# Side chain by side chain: a minibinder for a CsbD-like protein

The target is a CsbD-like domain-containing protein from Nitrosomonadales, possibly a single domain of the full protein.

Target sequence: MNWDHIENNWDDFKGKIKQNWTEISDQQLEMVAGKRDRFARVIQRTYHIGPSEAELQLSDWQNSQINIDGHFYARSPLLHKHF

Starting binder: SNEVLDSAIKILEGFKERLKDEPEMRGFVAQLMDFLRLVKKGQASKFKLERRKRWFEELKEKYGGNPLFIEMKQVVEAIFKYLDAQQ

Backbone model:
Amino acid sequence: MNWDHIENNWDDFKGKIKQNWTEISDQQLEMVAGKRDRFARVIQRTYHIGPSEAELQLSDWQNSQINIDGHFYARSPLLHKHF
Amino acid sequence: SNEVLDSAIKILEGFKERLKDEPEMRGFVAQLMDFLRLVKKGQASKFKLERRKRWFEELKEKYGGNPLFIEMKQVVEAIFKYLDAQQ
Repeated sequence: MNWDHIENNWDDFKGKIKQNWTEISDQQLEMVAGKRDRFARVIQRTYHIGPSEAELQLSDWQNSQINIDGHFYARSPLLHKHF
Repeated sequence: SNEVLDSAIKILEGFKERLKDEPEMRGFVAQLMDFLRLVKKGQASKFKLERRKRWFEELKEKYGGNPLFIEMKQVVEAIFKYLDAQQ
């Protein structure tokens, strides 16, 4: 998923983000305002992890965002097979 | 089952509160809880599980002598064993 699309539709992605990183508050997501670098820093601070791990988590989440028939679908192919 | 996952999350919540002064270990517990919630929703991945296991090995190196970590380790290893059996 292209980040420009996520940024331009940030309100639609906030709910999905809160399901994946439950310690991140609504106020923090509002301050991120769809900016990828701000979101990566919020992940780092909230979970006390380094930039490389936060980037891996963010990239994995971003790549799991699937656009099927105009719908956004937050599902890993591996989850579909194993859970 | 969701009941096993809910019990694990509740136990981990207790550790998260006890770890308020240990932000690195608390961050791990919080993210393991987040991962278990994704498992309940059918949205977890093996990649995320492997990242959690790798991070836990690093914590074992750093905190292996910490009494709270020793107590938490038993619970975390049981959770990983349960998740591995769910394939």

All structures and binding effects here come from computed models, with nothing measured.

The 87-residue binder meets the target mainly through its second and third helices. On helix 2, D34 and R37 hydrogen-bond to the target's T22, while A30 and Q31 lie against the target's Y47. Binder K16 and R26 form salt bridges with target E23. From helix 3, F47, R51 and W55 reach the target's D60, E53 and I49, respectively.

Each variant is compared with the template, the best design so far.

## 1. P23N and F47H

The binder's P23, in helix 2, rests against target H48, and its F47 against target D60. My guess from the prediction is that these swaps weaken binding. The model cannot place the variant reliably. Both swaps make a nonpolar contact more polar, but either could be responsible.

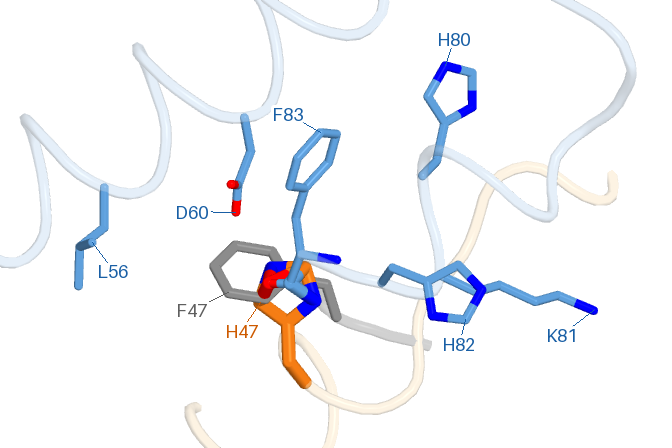
F47H near the target's L56, D60 and H80 to F83, with the old side chain gray, the new one orange and target residues blue. In every panel, a dashed line is a polar contact in that particular model; the description keeps to bonds found in a majority of the models.

## 2. A44L

A44, in a binder loop, only grazes the target's L79 and F83. With leucine, the computed result matches the template. L44 finds no lasting partner and the pose shifts: binder E24 settles against target H48, while binder V39 leaves target F83.

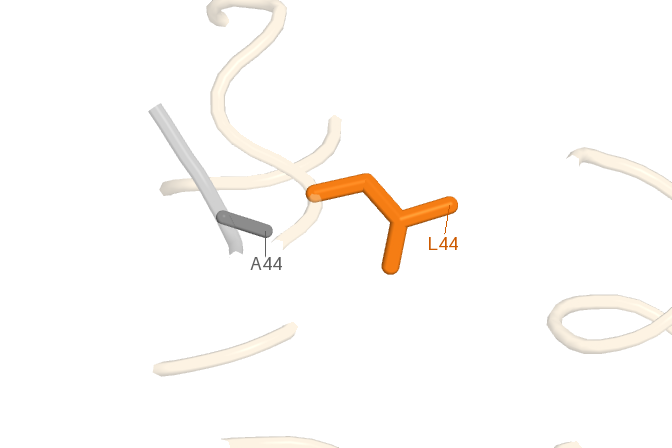
A44L, with the old binder laid onto the new pose and no target residue close enough to draw.

## 3. D34N and F47E

Binder D34 hydrogen-bonds to the target's T22, including its backbone, and Y47. Binder F47 leans on target D60. The call for this pair is weaker predicted binding. No dependable pose emerges. Asparagine removes a charged hydrogen-bond acceptor, and glutamate brings negative charge toward the target's aspartate, so both are suspects.

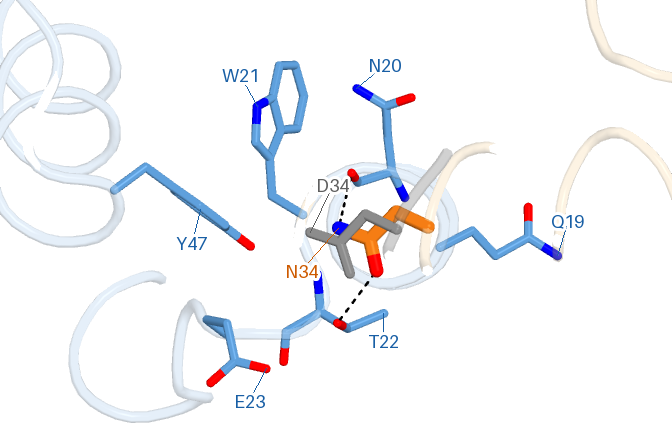
D34N beside the target's Q19 to E23 and Y47.

## 4. R52Y

R52, on binder helix 3, just brushes target Q57. The substitution is neutral for predicted affinity. Y52 makes no persistent contact. Elsewhere, the binder's D34, A44 and K46 gain contacts with the target's N20, F83 and K81, respectively, while its F47 loses target D60 and its R51 loses target E53. These changes may cancel out.

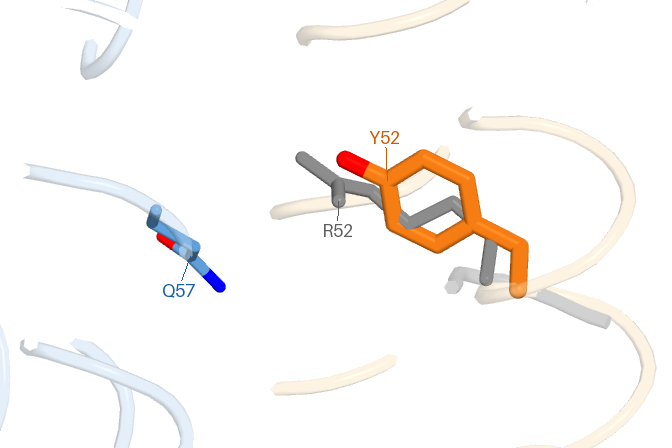
R52Y near the target's Q57.

## 5. G27A and L38A

On binder helix 2, G27 skims target Y47 and L38 sits against target N20. After these swaps, the binder is expected to hold more loosely. Its placement becomes uncertain. The added methyl at 27 may crowd the target, or the shorter side chain at 38 may give up useful packing.

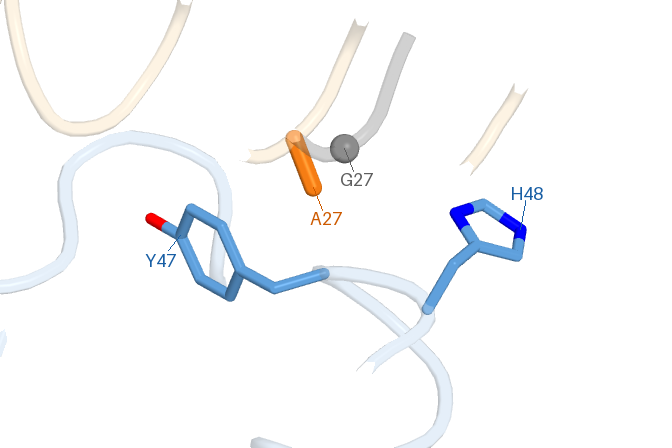
G27A beside the target's Y47 and H48.

## 6. Q43V

The binder's loop residue Q43 lightly meets the target's Q19 and L79. Going by the model, valine leaves binding unchanged. V43 nestles against target H82, but this contact apparently adds little.

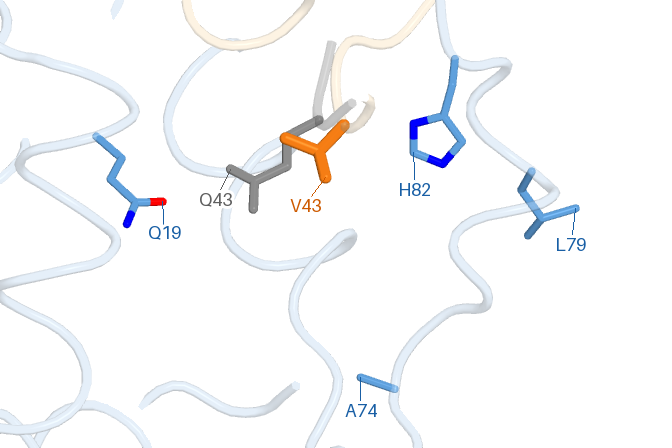
Q43V among the target's Q19, A74, L79 and H82.

## 7. R52A

This swap trims away the binder arginine that brushes target Q57. Variant and template come out equivalent in the prediction. A52 has no regular partner, though binder E24 and S45 pick up target H48 and H80. With both tyrosine and alanine tolerated, position 52 seems to contribute little.

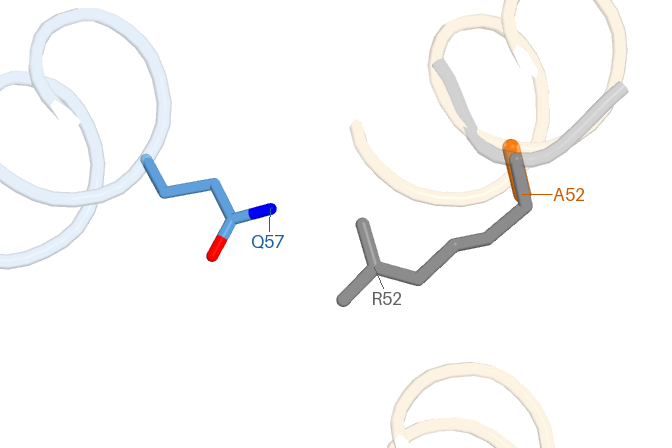
R52A near the target's Q57.

## 8. D34S

Binder D34, hydrogen-bonded to the target's T22 and Y47, now changes alone. The computed verdict is weaker binding. The complex no longer has a well-defined pose. Serine is shorter and uncharged, and probably cannot replace the carboxylate's network, which would also fit the D34N pair.

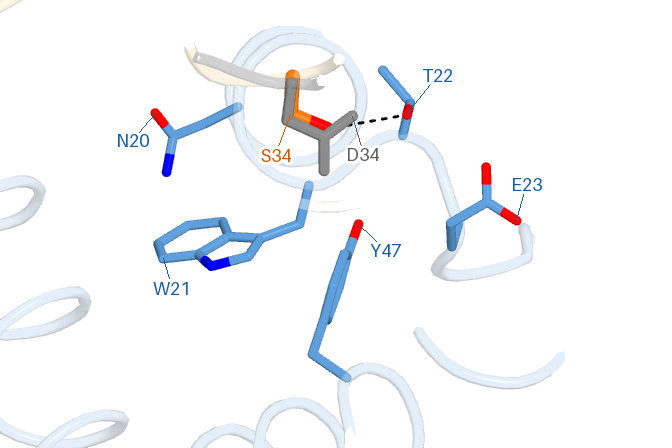
D34S beside the target's N20 to E23 and Y47.

## 9. E24Q

E24, on binder helix 2, makes glancing contact with target H48. The substitution has no clear effect on modelled affinity. Q24 meets that histidine just as lightly, suggesting that the negative charge is dispensable.

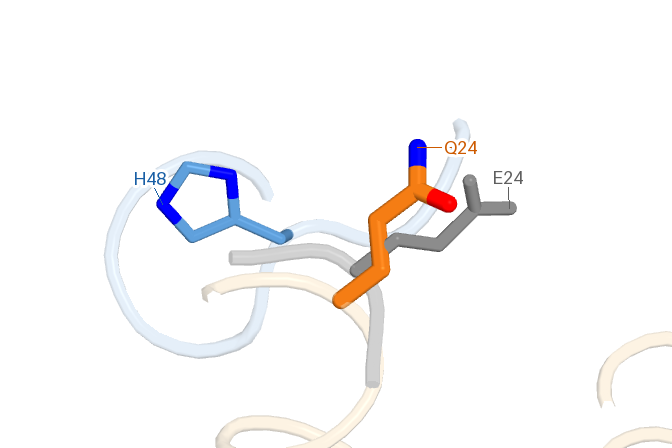
E24Q near the target's H48.

## 10. R26E and G27I

Binder R26 forms a salt bridge with target E23, and neighboring G27 skims target Y47. After both swaps, the binder is predicted to bind far more loosely. The model offers no trustworthy arrangement. Glutamate could repel the former salt-bridge partner and isoleucine could collide with the target, but their effects cannot be separated.

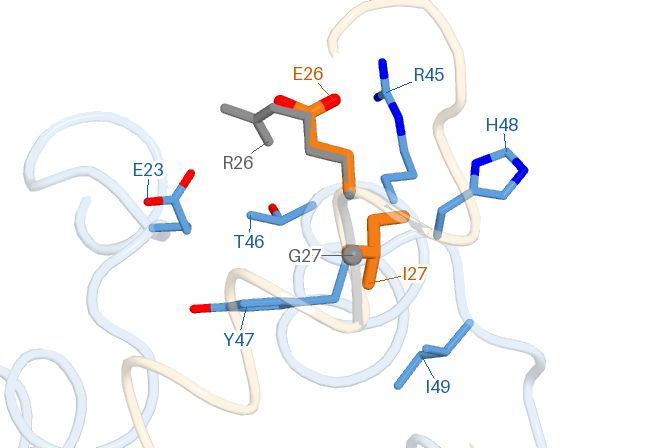
G27I and R26E near the target's E23 and R45 to I49, with the variant laid onto the earlier design's pose.

## 11. Q31Y

Binder Q31 lies against target Y47 and hydrogen-bonds to target Q57. The models lead me to expect weaker binding with tyrosine. The variant has no convincing docked position, perhaps because the large, rigid ring does not fit where glutamine did.

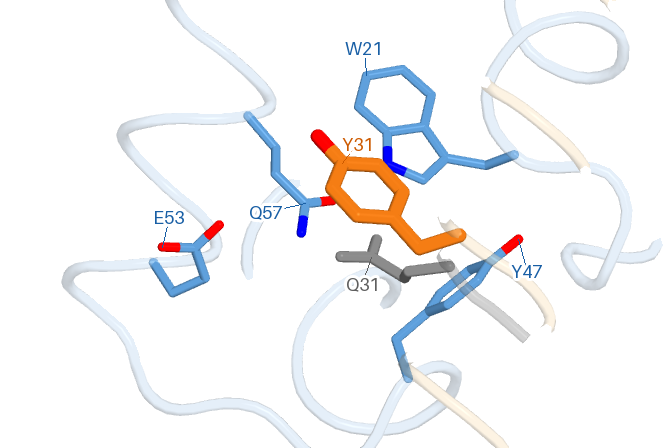
Q31Y among the target's W21, Y47, E53 and Q57.

## 12. K41E and W55R

K41, on binder helix 2, grazes target Q19, while W55 on helix 3 rests against target I49. Set against the template, this pair is computed to be far better. E41 has no consistent target contact. R55 keeps the contact with target I49 and adds a hydrogen bond to the backbone of target H48.

Arginine plausibly suits this spot because its long stem can cover a nonpolar group while its tip donates hydrogen bonds. Still, neither swap is tested alone, so the credit belongs to the pair. Both carry forward in the new template.

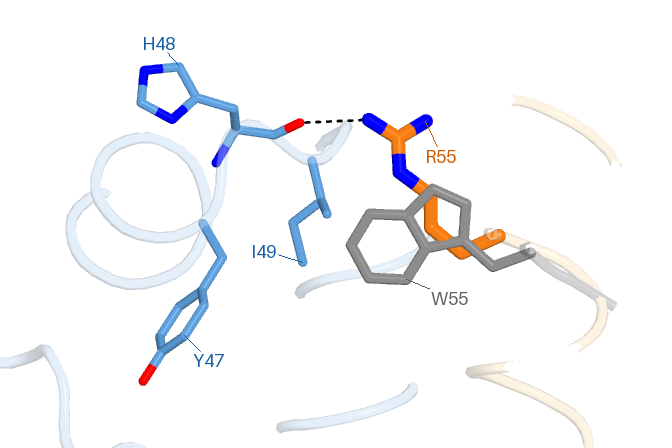
W55R beside the target's Y47, H48 and I49.

## 13. G27S

Binder G27, close to target Y47, is swapped by itself. The call is much weaker predicted binding. S27 presses against target Y47 and hydrogen-bonds to target H48 and the backbone of target T46, but binder A30 loses its own contact with that tyrosine.

Even a small side chain may wedge the helix away from the target, costing more than the new hydrogen bonds repay. That would fit the alanine and isoleucine variants too, although each carries another swap.

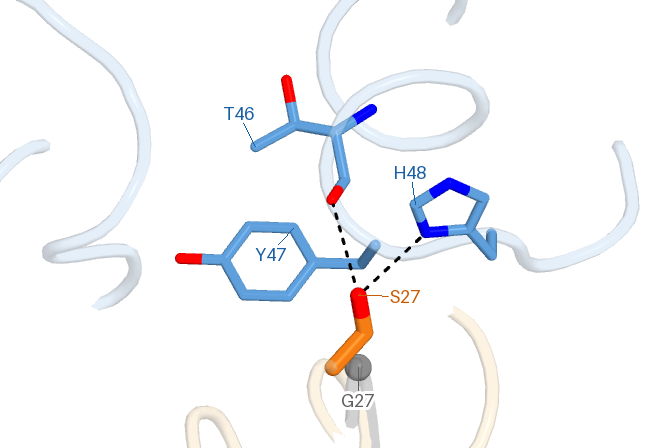
G27S beside the target's T46, Y47 and H48.

## 14. D6E and Q43K

D6, on binder helix 1, has no stable target contact, and the binder's Q43 now brushes the target's Q19 and P77. Together, the substitutions are neutral for computed affinity. E6 remains unengaged, while K43 hydrogen-bonds to target Q19. As with valine, a new contact from this loop position brings no evident benefit.

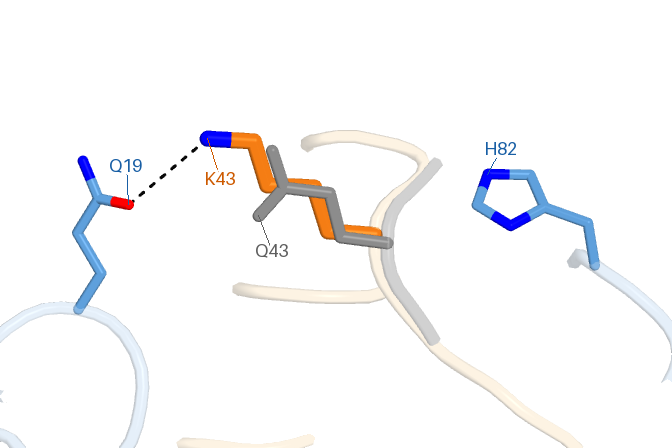
Q43K near the target's Q19 and H82.

## 15. A30W

Binder A30 tucks against the target's E23 and Y47. With tryptophan there, the binder is expected to bind much more loosely. No reliable complex is found. A space that suits a methyl group probably has no room for an indole.

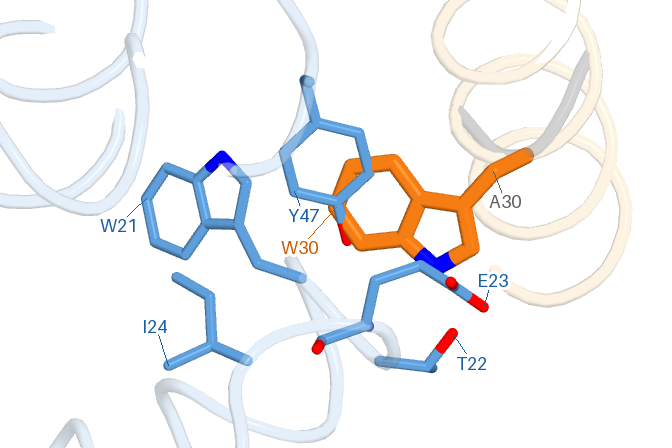
A30W near the target's W21 to I24 and Y47, with the variant laid onto the earlier design's pose.

## 16. E24K and F47W

Binder E24 grazes target H48, and binder F47 leans on target D60. My reading of the prediction is that these swaps sharply weaken binding. K24 still only brushes the histidine, while W47 covers target L56 as well as D60. The contacts do not explain the drop, and either the charge reversal or the larger ring could be behind it.

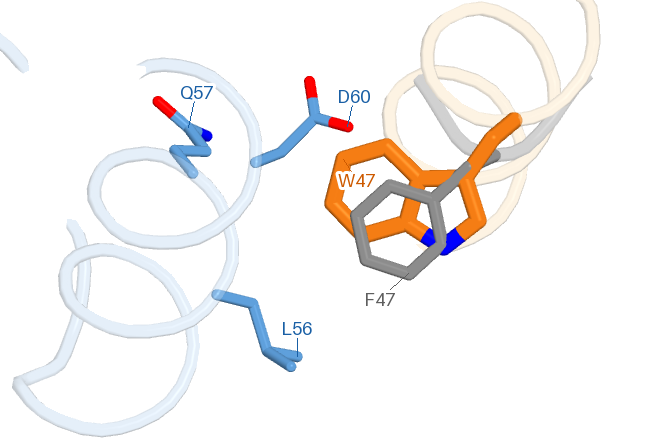
F47W beside the target's L56, Q57 and D60.

## 17. Q31L

This swap replaces the binder glutamine that lies against target Y47 and hydrogen-bonds to target Q57. Leucine comes out ahead of the template in predicted binding. L31 gives up the hydrogen bond but stays against the tyrosine. A medium-sized nonpolar side chain likely suits that aromatic surface, without the bulk of Y31. The swap is kept.

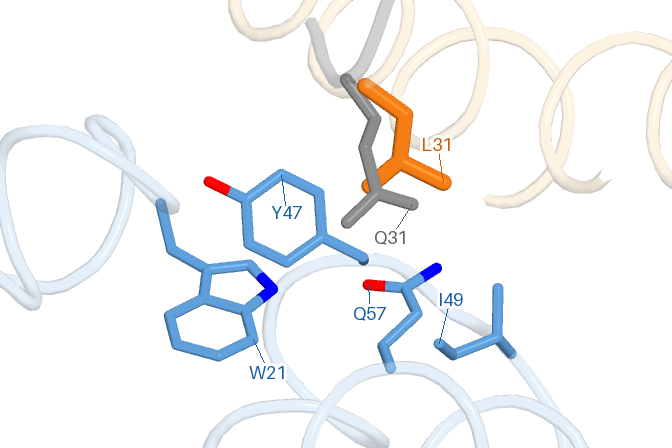
Q31L among the target's W21, Y47, I49 and Q57.

## What this target wants

The best design combines Q31L, K41E and W55R. Its interface is confidently modelled, and its predicted binding is far better than the starting design's.

Final binder: SNEVLDSAIKILEGFKERLKDEPEMRGFVALLMDFLRLVKEGQASKFKLERRKRRFEELKEKYGGNPLFIEMKQVVEAIFKYLDAQQ

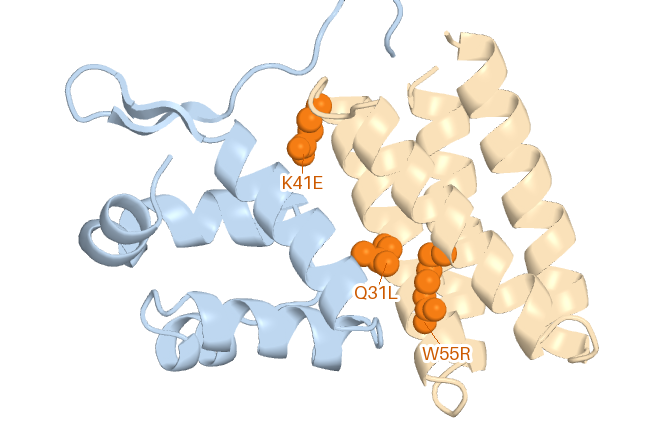
The whole final complex, with the target pale blue, the binder pale orange and side chains that differ from the start as orange spheres.

The predictions favor a close fit between binder helix 2 and the target's Y47: glycine at 27, alanine at 30 and leucine at 31. Beside these, they favor aspartate at 34 for hydrogen bonds to the target's T22 and Y47, with binder R37 also reaching that threonine.

Positive binder side chains meet the target's acids in the final model: K16 and R26 pair with E23, K48 with D60, and R51 with E53. Binder R55, favored together with E41, engages the target's H48 backbone and I49. The binder's nonpolar F35, V39, A44, L49 and L83 gather around target F83, though most are untested by swaps. Phenylalanine remains the cautious choice at binder position 47, since every replacement fares worse, albeit always alongside another swap.

The models argue against adding a side chain at binder position 27, placing large rings at 30 or 31, or giving up the carboxylate at 34. Positions 43, 44 and 52 tolerate the swaps tried but gain nothing from them. An extra contact is no guarantee of better predicted binding, especially if it disturbs the fit around the target's Y47.